# Mutations in a minibinder against a 4Fe-4S ferredoxin-type protein

The target was a 4Fe-4S ferredoxin-type domain-containing protein from Coriobacteriia.

Target sequence: MDEKTILVNLQRCTGCWTCSLACKVGNGLPDEKFWLTVRTEGSGEGIDRPAGVWPDLHMSWIPIWSKSCVRCGGRLAEGELPYCVNACPNGALSVGDAAAGECEALRQRGFRIFKLPAWENAADNVVYASKG

Starting binder sequence: SMLKEMWKLIGEIRIYSRRIFLLFQELEKAPPSKRREIAREIREALSKDRKYTIAAVELLERLPNPSPPLKEMREEFKARARFIKEEAEYLAQ

Backbone model:
Amino acid sequence: MDEKTILVNLQRCTGCWTCSLACKVGNGLPDEKFWLTVRTEGSGEGIDRPAGVWPDLHMSWIPIWSKSCVRCGGRLAEGELPYCVNACPNGALSVGDAAAGECEALRQRGFRIFKLPAWENAADNVVYASKG
Amino acid sequence: SMLKEMWKLIGEIRIYSRRIFLLFQELEKAPPSKRREIAREIREALSKDRKYTIAAVELLERLPNPSPPLKEMREEFKARARFIKEEAEYLAQ
Repeated sequence: MDEKTILVNLQRCTGCWTCSLACKVGNGLPDEKFWLTVRTEGSGEGIDRPAGVWPDLHMSWIPIWSKSCVRCGGRLAEGELPYCVNACPNGALSVGDAAAGECEALRQRGFRIFKLPAWENAADNVVYASKG
Repeated sequence: SMLKEMWKLIGEIRIYSRRIFLLFQELEKAPPSKRREIAREIREALSKDRKYTIAAVELLERLPNPSPPLKEMREEFKARARFIKEEAEYLAQ
């Protein structure tokens, strides 16, 4: 897992879009341009209803990086975190060595590790972890 | 500007999203005697998160010709506000 690979722990994402706005502000993107968006996965019954049975009610979100993402290489070279990773309030995002360590720990806990398929127009440096 | 206002609203959402996340972790570990109070705190934080989520929707709805990503953000935040309402109602039981 290289230094620019991002791991997303989907179990920690709350759909707040902080990562997306931090990327936009930090990289000076115009209002209409996003390199990172957050899709509401929902419950399989729709995007506005939780799934499961209490206490395991769940609504899923998945942040998706566009292939246009520049991977914050300049920040990494200066020892800084990508804007998106730095901004996540719930520690859902990690990068590089931290992502490799988190990925191994989550795999040992039985999390499914995957990438988005090519048809999602998604950056290829993002790996997702989910309990399901 | 729209971006500047949106950033302020996301900042508030971020605060309550973090609080809600930590409170659910606390609830998971809590003995039965403490669960009602923790659930109440979660409902209060959900109410604040929803307030700012709705404000973000209202801000996005003022855009006359939003680009597709801004339309998508608007619809995602609408869904988020409904989800928060459902979760709060469940916790009130």

All structures and binding effects described here came from computation rather than experiment.

## Round 1: R to N at position 35, S to E at 67, E to R at 76

This variant was predicted to have far lower affinity than its parent, the starting design, and could not be placed reliably on the target. In the parent, E76 on helix 3 lay against target W17 and R39 and hydrogen-bonded to T40. The binder's loop residue S67 touched target E32, while its R35 had no steady partner. Reversing the charge at 76 or placing an acid beside target E32 could each have been responsible.

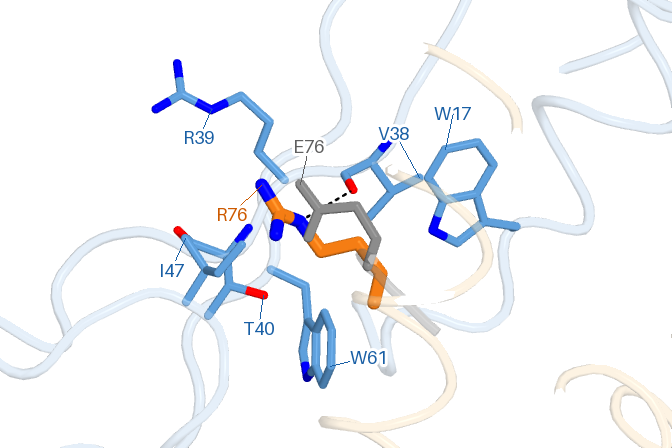
E to R at position 76 near target W17, R39 and T40, with the old side chain gray, the new one orange and target residues blue. Only one of the repeated predictions is pictured each time, with dashes for its possible hydrogen bonds; the description keeps to bonds found in a majority of the models.

## Round 2: L to K at position 3

The modelled complex was much weaker than the parent's. L3, on binder helix 1, had rested against target K24 and V25. Lysine put a positive charge near that target lysine, but with no dependable binding arrangement to inspect, the cause of the loss remained uncertain.

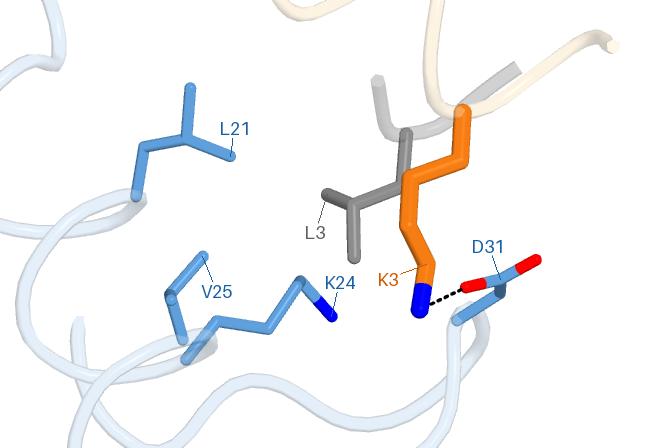
L to K at position 3, with target L21, K24, V25 and D31.

## Round 3: R to W at position 18, L to V at 70, R to K at 80

With these mutations, the binder was expected to bind far worse, and its placement became uncertain. Parent R18 had hydrogen-bonded to the target backbone at P89, and parent R80 to that at T14 and G15. Neither tryptophan nor lysine reproduces arginine's array of hydrogen-bond donors, and valine shortened the side chain that met target F34. Any of these changes may have contributed.

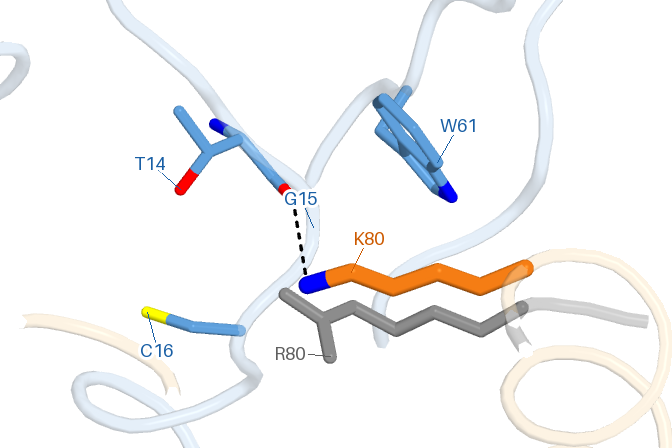
R to K at position 80, with target T14, G15, C16 and W61.

## Round 4: I to M at position 10, S to R at 67, A to M at 79

The prediction classed this variant as strongly affinity-lowering and gave no trustworthy complex. Binder I10 had contacted target T18, binder S67 had met target E32, and binder A79 had grazed target I47. All three replacements were longer and more flexible and may have fitted poorly, though their effects could not be separated.

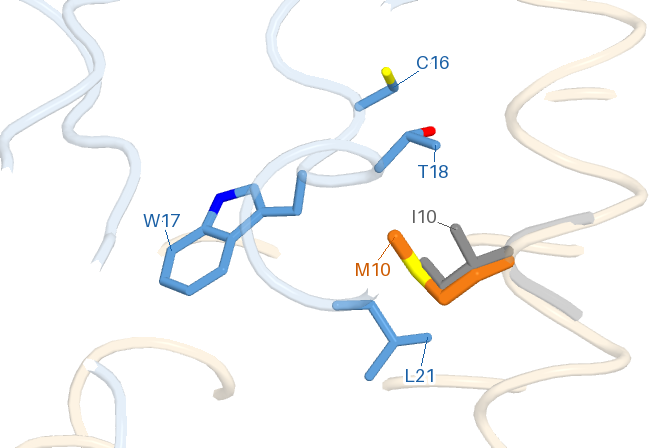
I to M at position 10, with target W17, T18 and L21.

## Round 5: A to E at position 79

The complex with this variant was predicted to be tighter than the parent's. Alanine on binder helix 3 had scarcely reached target I47, whereas glutamate lay against target T40 and S43. A longer, polar side chain plausibly suited these hydroxyl-bearing neighbours. The variant became the parent.

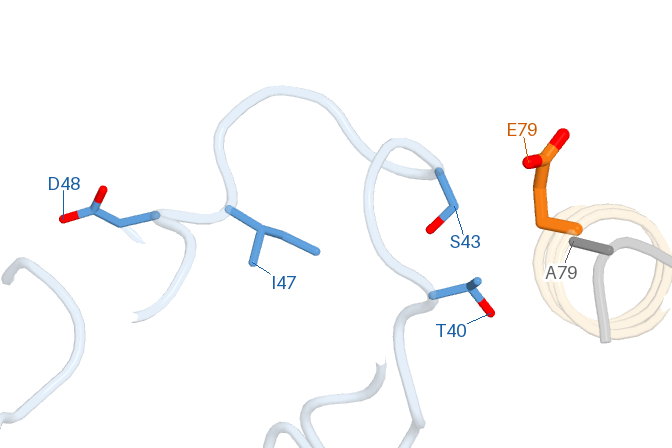
A to E at position 79, with target T40, S43 and I47.

## Round 6: L to K at position 3, E to K at 41, E to A at 87

Here the binder was computed to bind better, and all three mutations were carried forward. Binder K3 kept leucine's contact with target K24, added D31 and hydrogen-bonded to the L29 backbone. Binder A87, on helix 3, settled against target P50 and M59, where glutamate had made no steady contact, while position 41 on helix 2 stayed unengaged. Elsewhere, binder E28 and Y90 gained target D56 and R49, respectively, and binder E76 lost a hydrogen bond to target S43.

Because K3 alone had fared badly in round 2, its effect apparently depended on the rest of the binder. A small nonpolar residue at 87 may have let helix 3 sit closer, but no variant isolated that mutation.

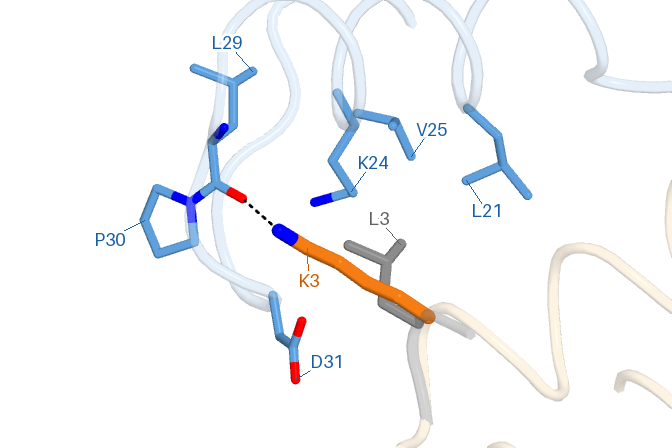
L to K at position 3, with target K24, L29 and D31.

## Round 7: R to T at position 18, E to K at 79, Y to K at 90

This combination was predicted to lower affinity sharply. Binder T18 hydrogen-bonded to target N90 in place of arginine's bond to the P89 backbone, and binder K79 pressed more fully on target T40 and I47. At 90, tyrosine had covered target R49 and P50; lysine formed a salt bridge with target E45 and hydrogen bonds to the P50 and G52 backbones. Binder F24, however, lost target L57 and M59, suggesting that new polar contacts did not repay lost hydrophobic packing.

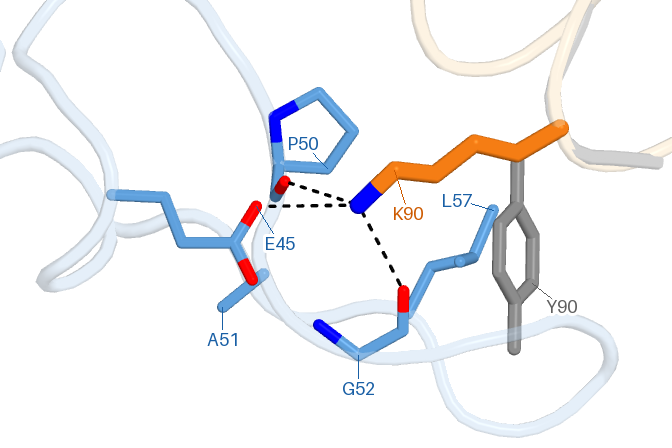
Y to K at position 90, with target E45, P50 and G52 and the old binder superposed on the new pose.

## Round 8: R to M at position 14, R to K at 35, F to V at 83

The computed complex was far weaker than the parent's, with no well-defined geometry. Parent F83, on helix 3, had filled a broad target pocket including I47, P50, M59 and W61, which valine was probably too small to occupy. The other mutations could also have mattered, since binder R14 had lain against target T18 and P89, and binder R35 against target W54 and P55.

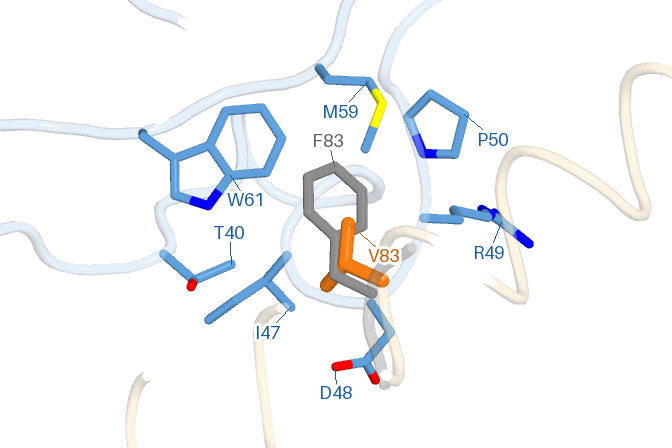
F to V at position 83, with target I47, P50, M59 and W61.

## Round 9: T to Q at position 53

This mutation left the binder with worse predicted binding. T53 on binder helix 2 had no steady target contact, and glutamine only brushed target C16. The binder shifted, gaining contacts with target V25 and G26 but losing the hydrogen bond from its K3 and the packing of its W7 on target L21. The larger side chain may therefore have acted indirectly, by reseating helix 1.

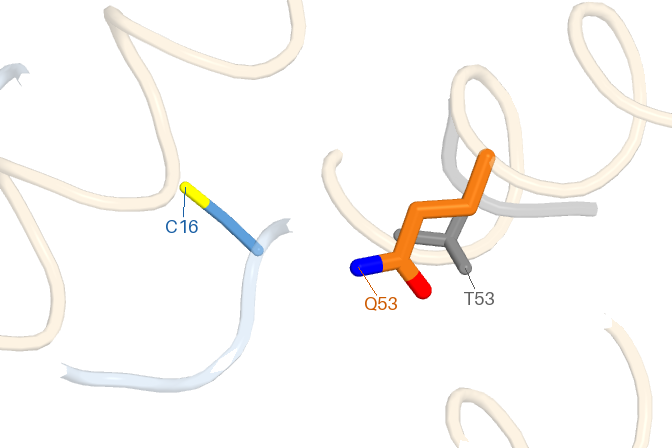
T to Q at position 53, with target C16 and the old binder superposed on the new pose.

## Round 10: E to D at position 76

This variant was modelled as strongly affinity-lowering, and no reliable complex emerged. Aspartate kept the charge but was one methylene shorter. Binder E76 probably needed its full length to lie along target W17 and R39 while hydrogen-bonding to the T40 backbone.

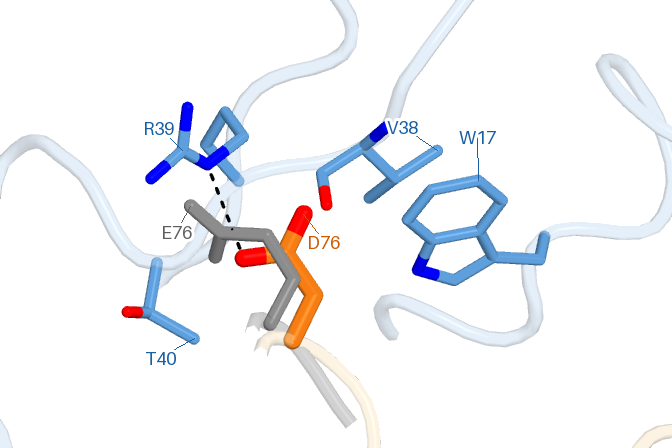
E to D at position 76, with target W17, R39 and T40.

## Round 11: K to E at position 3, R to K at 35, F to L at 83

The target was predicted to hold this variant much less tightly than the parent. Binder E3 lost lysine's hydrogen bond and brought a like charge near target D31, while binder K35 kept target P55 but lost W54. Of the target pocket around position 83, leucine retained only T40. Repulsion and reduced packing were both plausible causes.

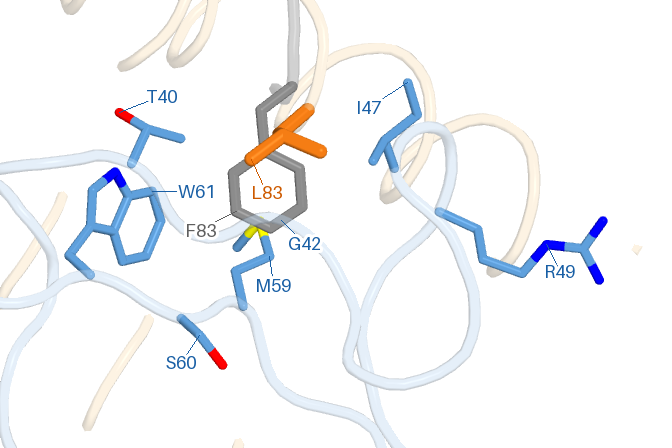
F to L at position 83, with target T40, I47, M59 and W61.

## Round 12: S to D at position 47

The mutated binder was expected to bind about as well as before. Neither side chain at this helix 2 position engaged the target steadily, which probably explained the tolerance. The parent was retained.

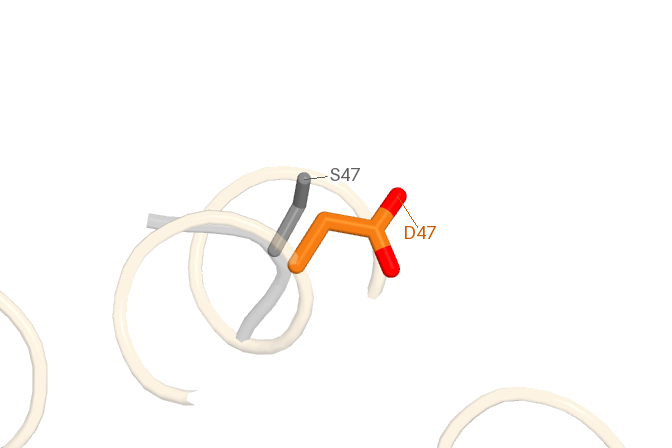
S to D at position 47, with no target residue near enough to be drawn.

## Round 13: R to I at position 35, L to R at 46, A to I at 87

The prediction marked this variant as severely affinity-lowering and left its placement unresolved. Binder L46, on helix 2, and binder A87 had both touched target M59, so a charge at one and branched bulk at the other may have disrupted a shared nonpolar patch. The arginine that met target W54 and P55 was also removed.

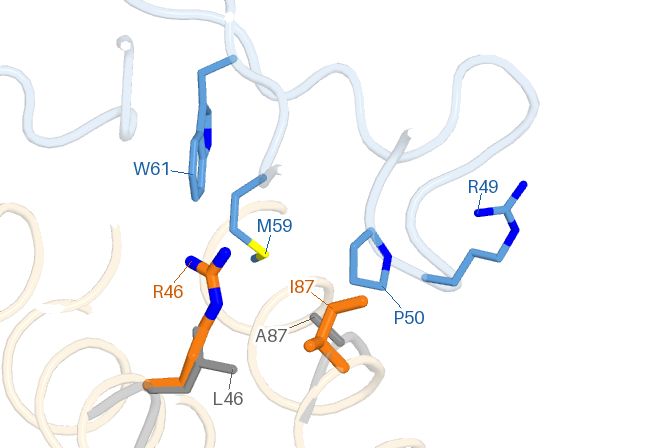
A to I at position 87 and L to R at 46, overlaid on the parent's pose near target P50, M59 and W61.

## Round 14: I to L at position 13

The modelled complex was about as tight as the parent's. Both isomers contacted target C16 from helix 1, suggesting that either hydrophobic shape served. Elsewhere, changes ran both ways: binder F24 gained target H58, for example, while binder K3 lost its hydrogen bond. The mutation was not kept.

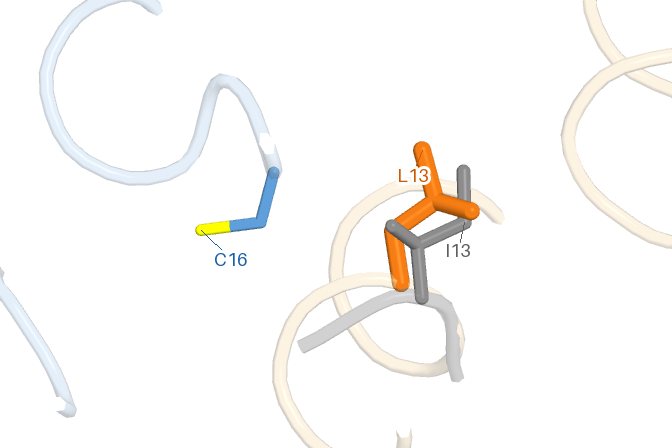
I to L at position 13, with target C16.

## Round 15: I to R at position 10, L to F at 27, A to L at 87

With these mutations, predicted binding was far worse, and no convincing arrangement was found. Binder I10 had nestled among target W17, T18 and L21, a largely nonpolar site likely to disfavor arginine. Added bulk at 27, beside target W54, and at 87, beside target P50 and M59, might also have caused crowding.

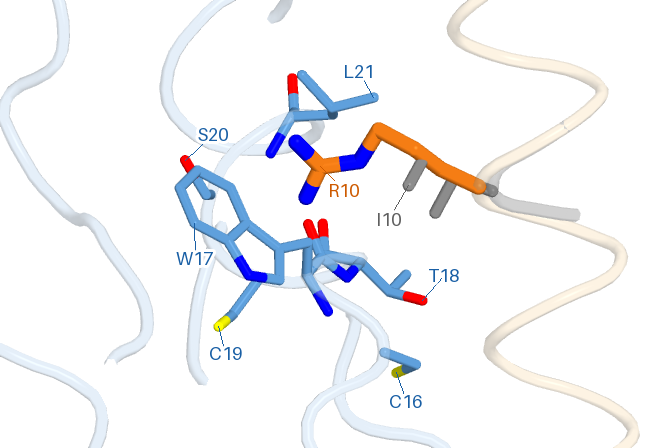
I to R at position 10, overlaid on the parent's pose near target W17, T18 and L21.

## Round 16: Y to Q at position 90

This variant was computed to lose much affinity and could not be positioned with confidence. Y90, near the end of binder helix 3, had rested on target R49 and P50. Aromatic rings pack well against arginine and proline, and glutamine probably could not supply an equivalent surface.

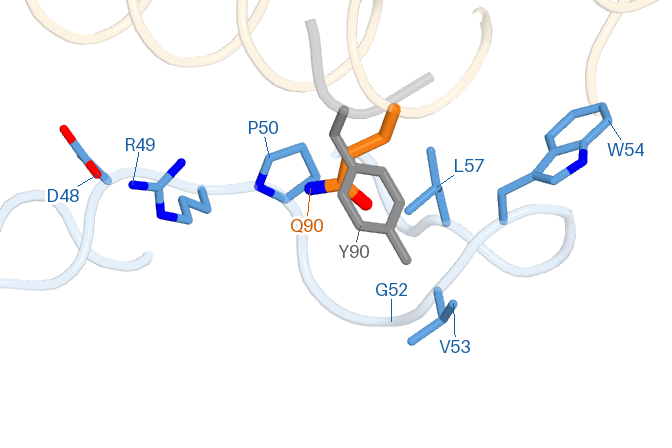
Y to Q at position 90, with target R49, P50 and L57.

## Round 17: R to M at position 14, P to K at 69, A to R at 87

The predicted complex was much weaker than the parent's, and its geometry was uncertain. Binder R14 had contacted target T18 and P89, and binder P69, early in helix 3, had met target F34. Arginine at 87 placed a large charged group where alanine had fitted against target P50 and M59. Enlarging A87 had again accompanied a loss, though never as a lone mutation.

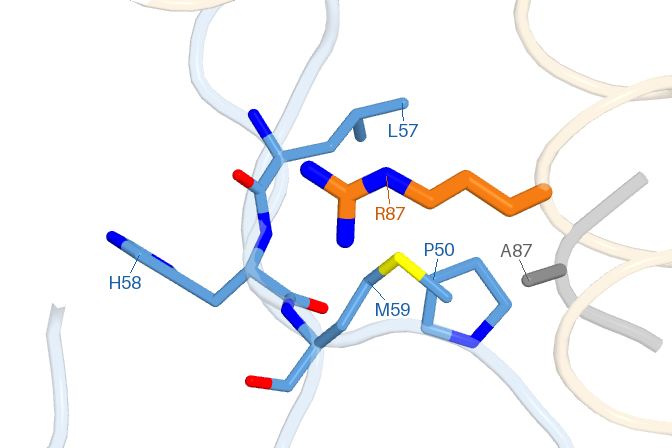
A to R at position 87, with target P50, L57 and M59.

## Round 18: P to K at position 69, E to A at 79, F to H at 83

As for this combination, the binder was predicted to bind far worse. Binder K69 still met target F34, and binder A79 touched target T40. Histidine at 83 kept target M59 and W61 and hydrogen-bonded to the S60 backbone, but lost I47 and P50 among others. Binder helix 1 also shed contacts. A more polar ring may have suited the pocket poorly, although its effect was not isolated.

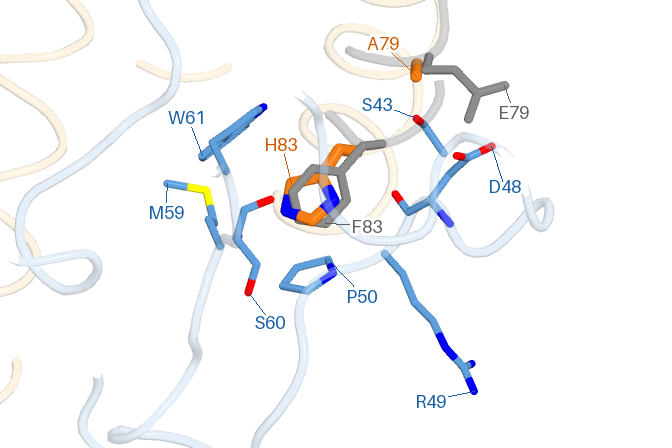
F to H at position 83 and E to A at 79, with target S43, M59, S60 and W61.

## The resulting design and what the predictions favored

The best design was that of round 6, predicted to bind far better than the start through a confidently modelled interface. It carried L to K at position 3, E to K at 41, A to E at 79 and E to A at 87.

Final binder sequence: SMKKEMWKLIGEIRIYSRRIFLLFQELEKAPPSKRREIARKIREALSKDRKYTIAAVELLERLPNPSPPLKEMREEFKERARFIKEAAEYLAQ

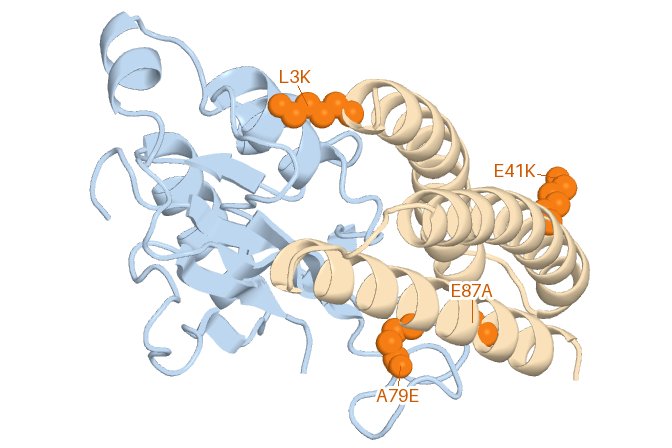
The final complex, with the target pale blue, the binder pale orange and side chains that differ from the start as orange spheres.

Binder helices 1 and 3 carried most of the interface. On helix 3, single mutations showed that the predictions favored glutamate over aspartate at 76, glutamate over alanine at 79, and tyrosine over glutamine at 90. Combined mutations suggested, less firmly, a large nonpolar ring at 83, a small residue at 87, and arginine at 80 for hydrogen bonds to the target backbone.

On helix 1, the predictions were consistent with hydrophobic residues at 10, 13 and 24 and arginines at 14 and 18, while lysine at 3 was favored only alongside other mutations. They argued against shortening binder E76, removing the rings at 83 and 90, placing glutamine at 53, or bringing charge or bulk to the nonpolar surfaces around target W17 and M59. Variants that gained polar contacts while giving up hydrophobic packing were still predicted to bind less well.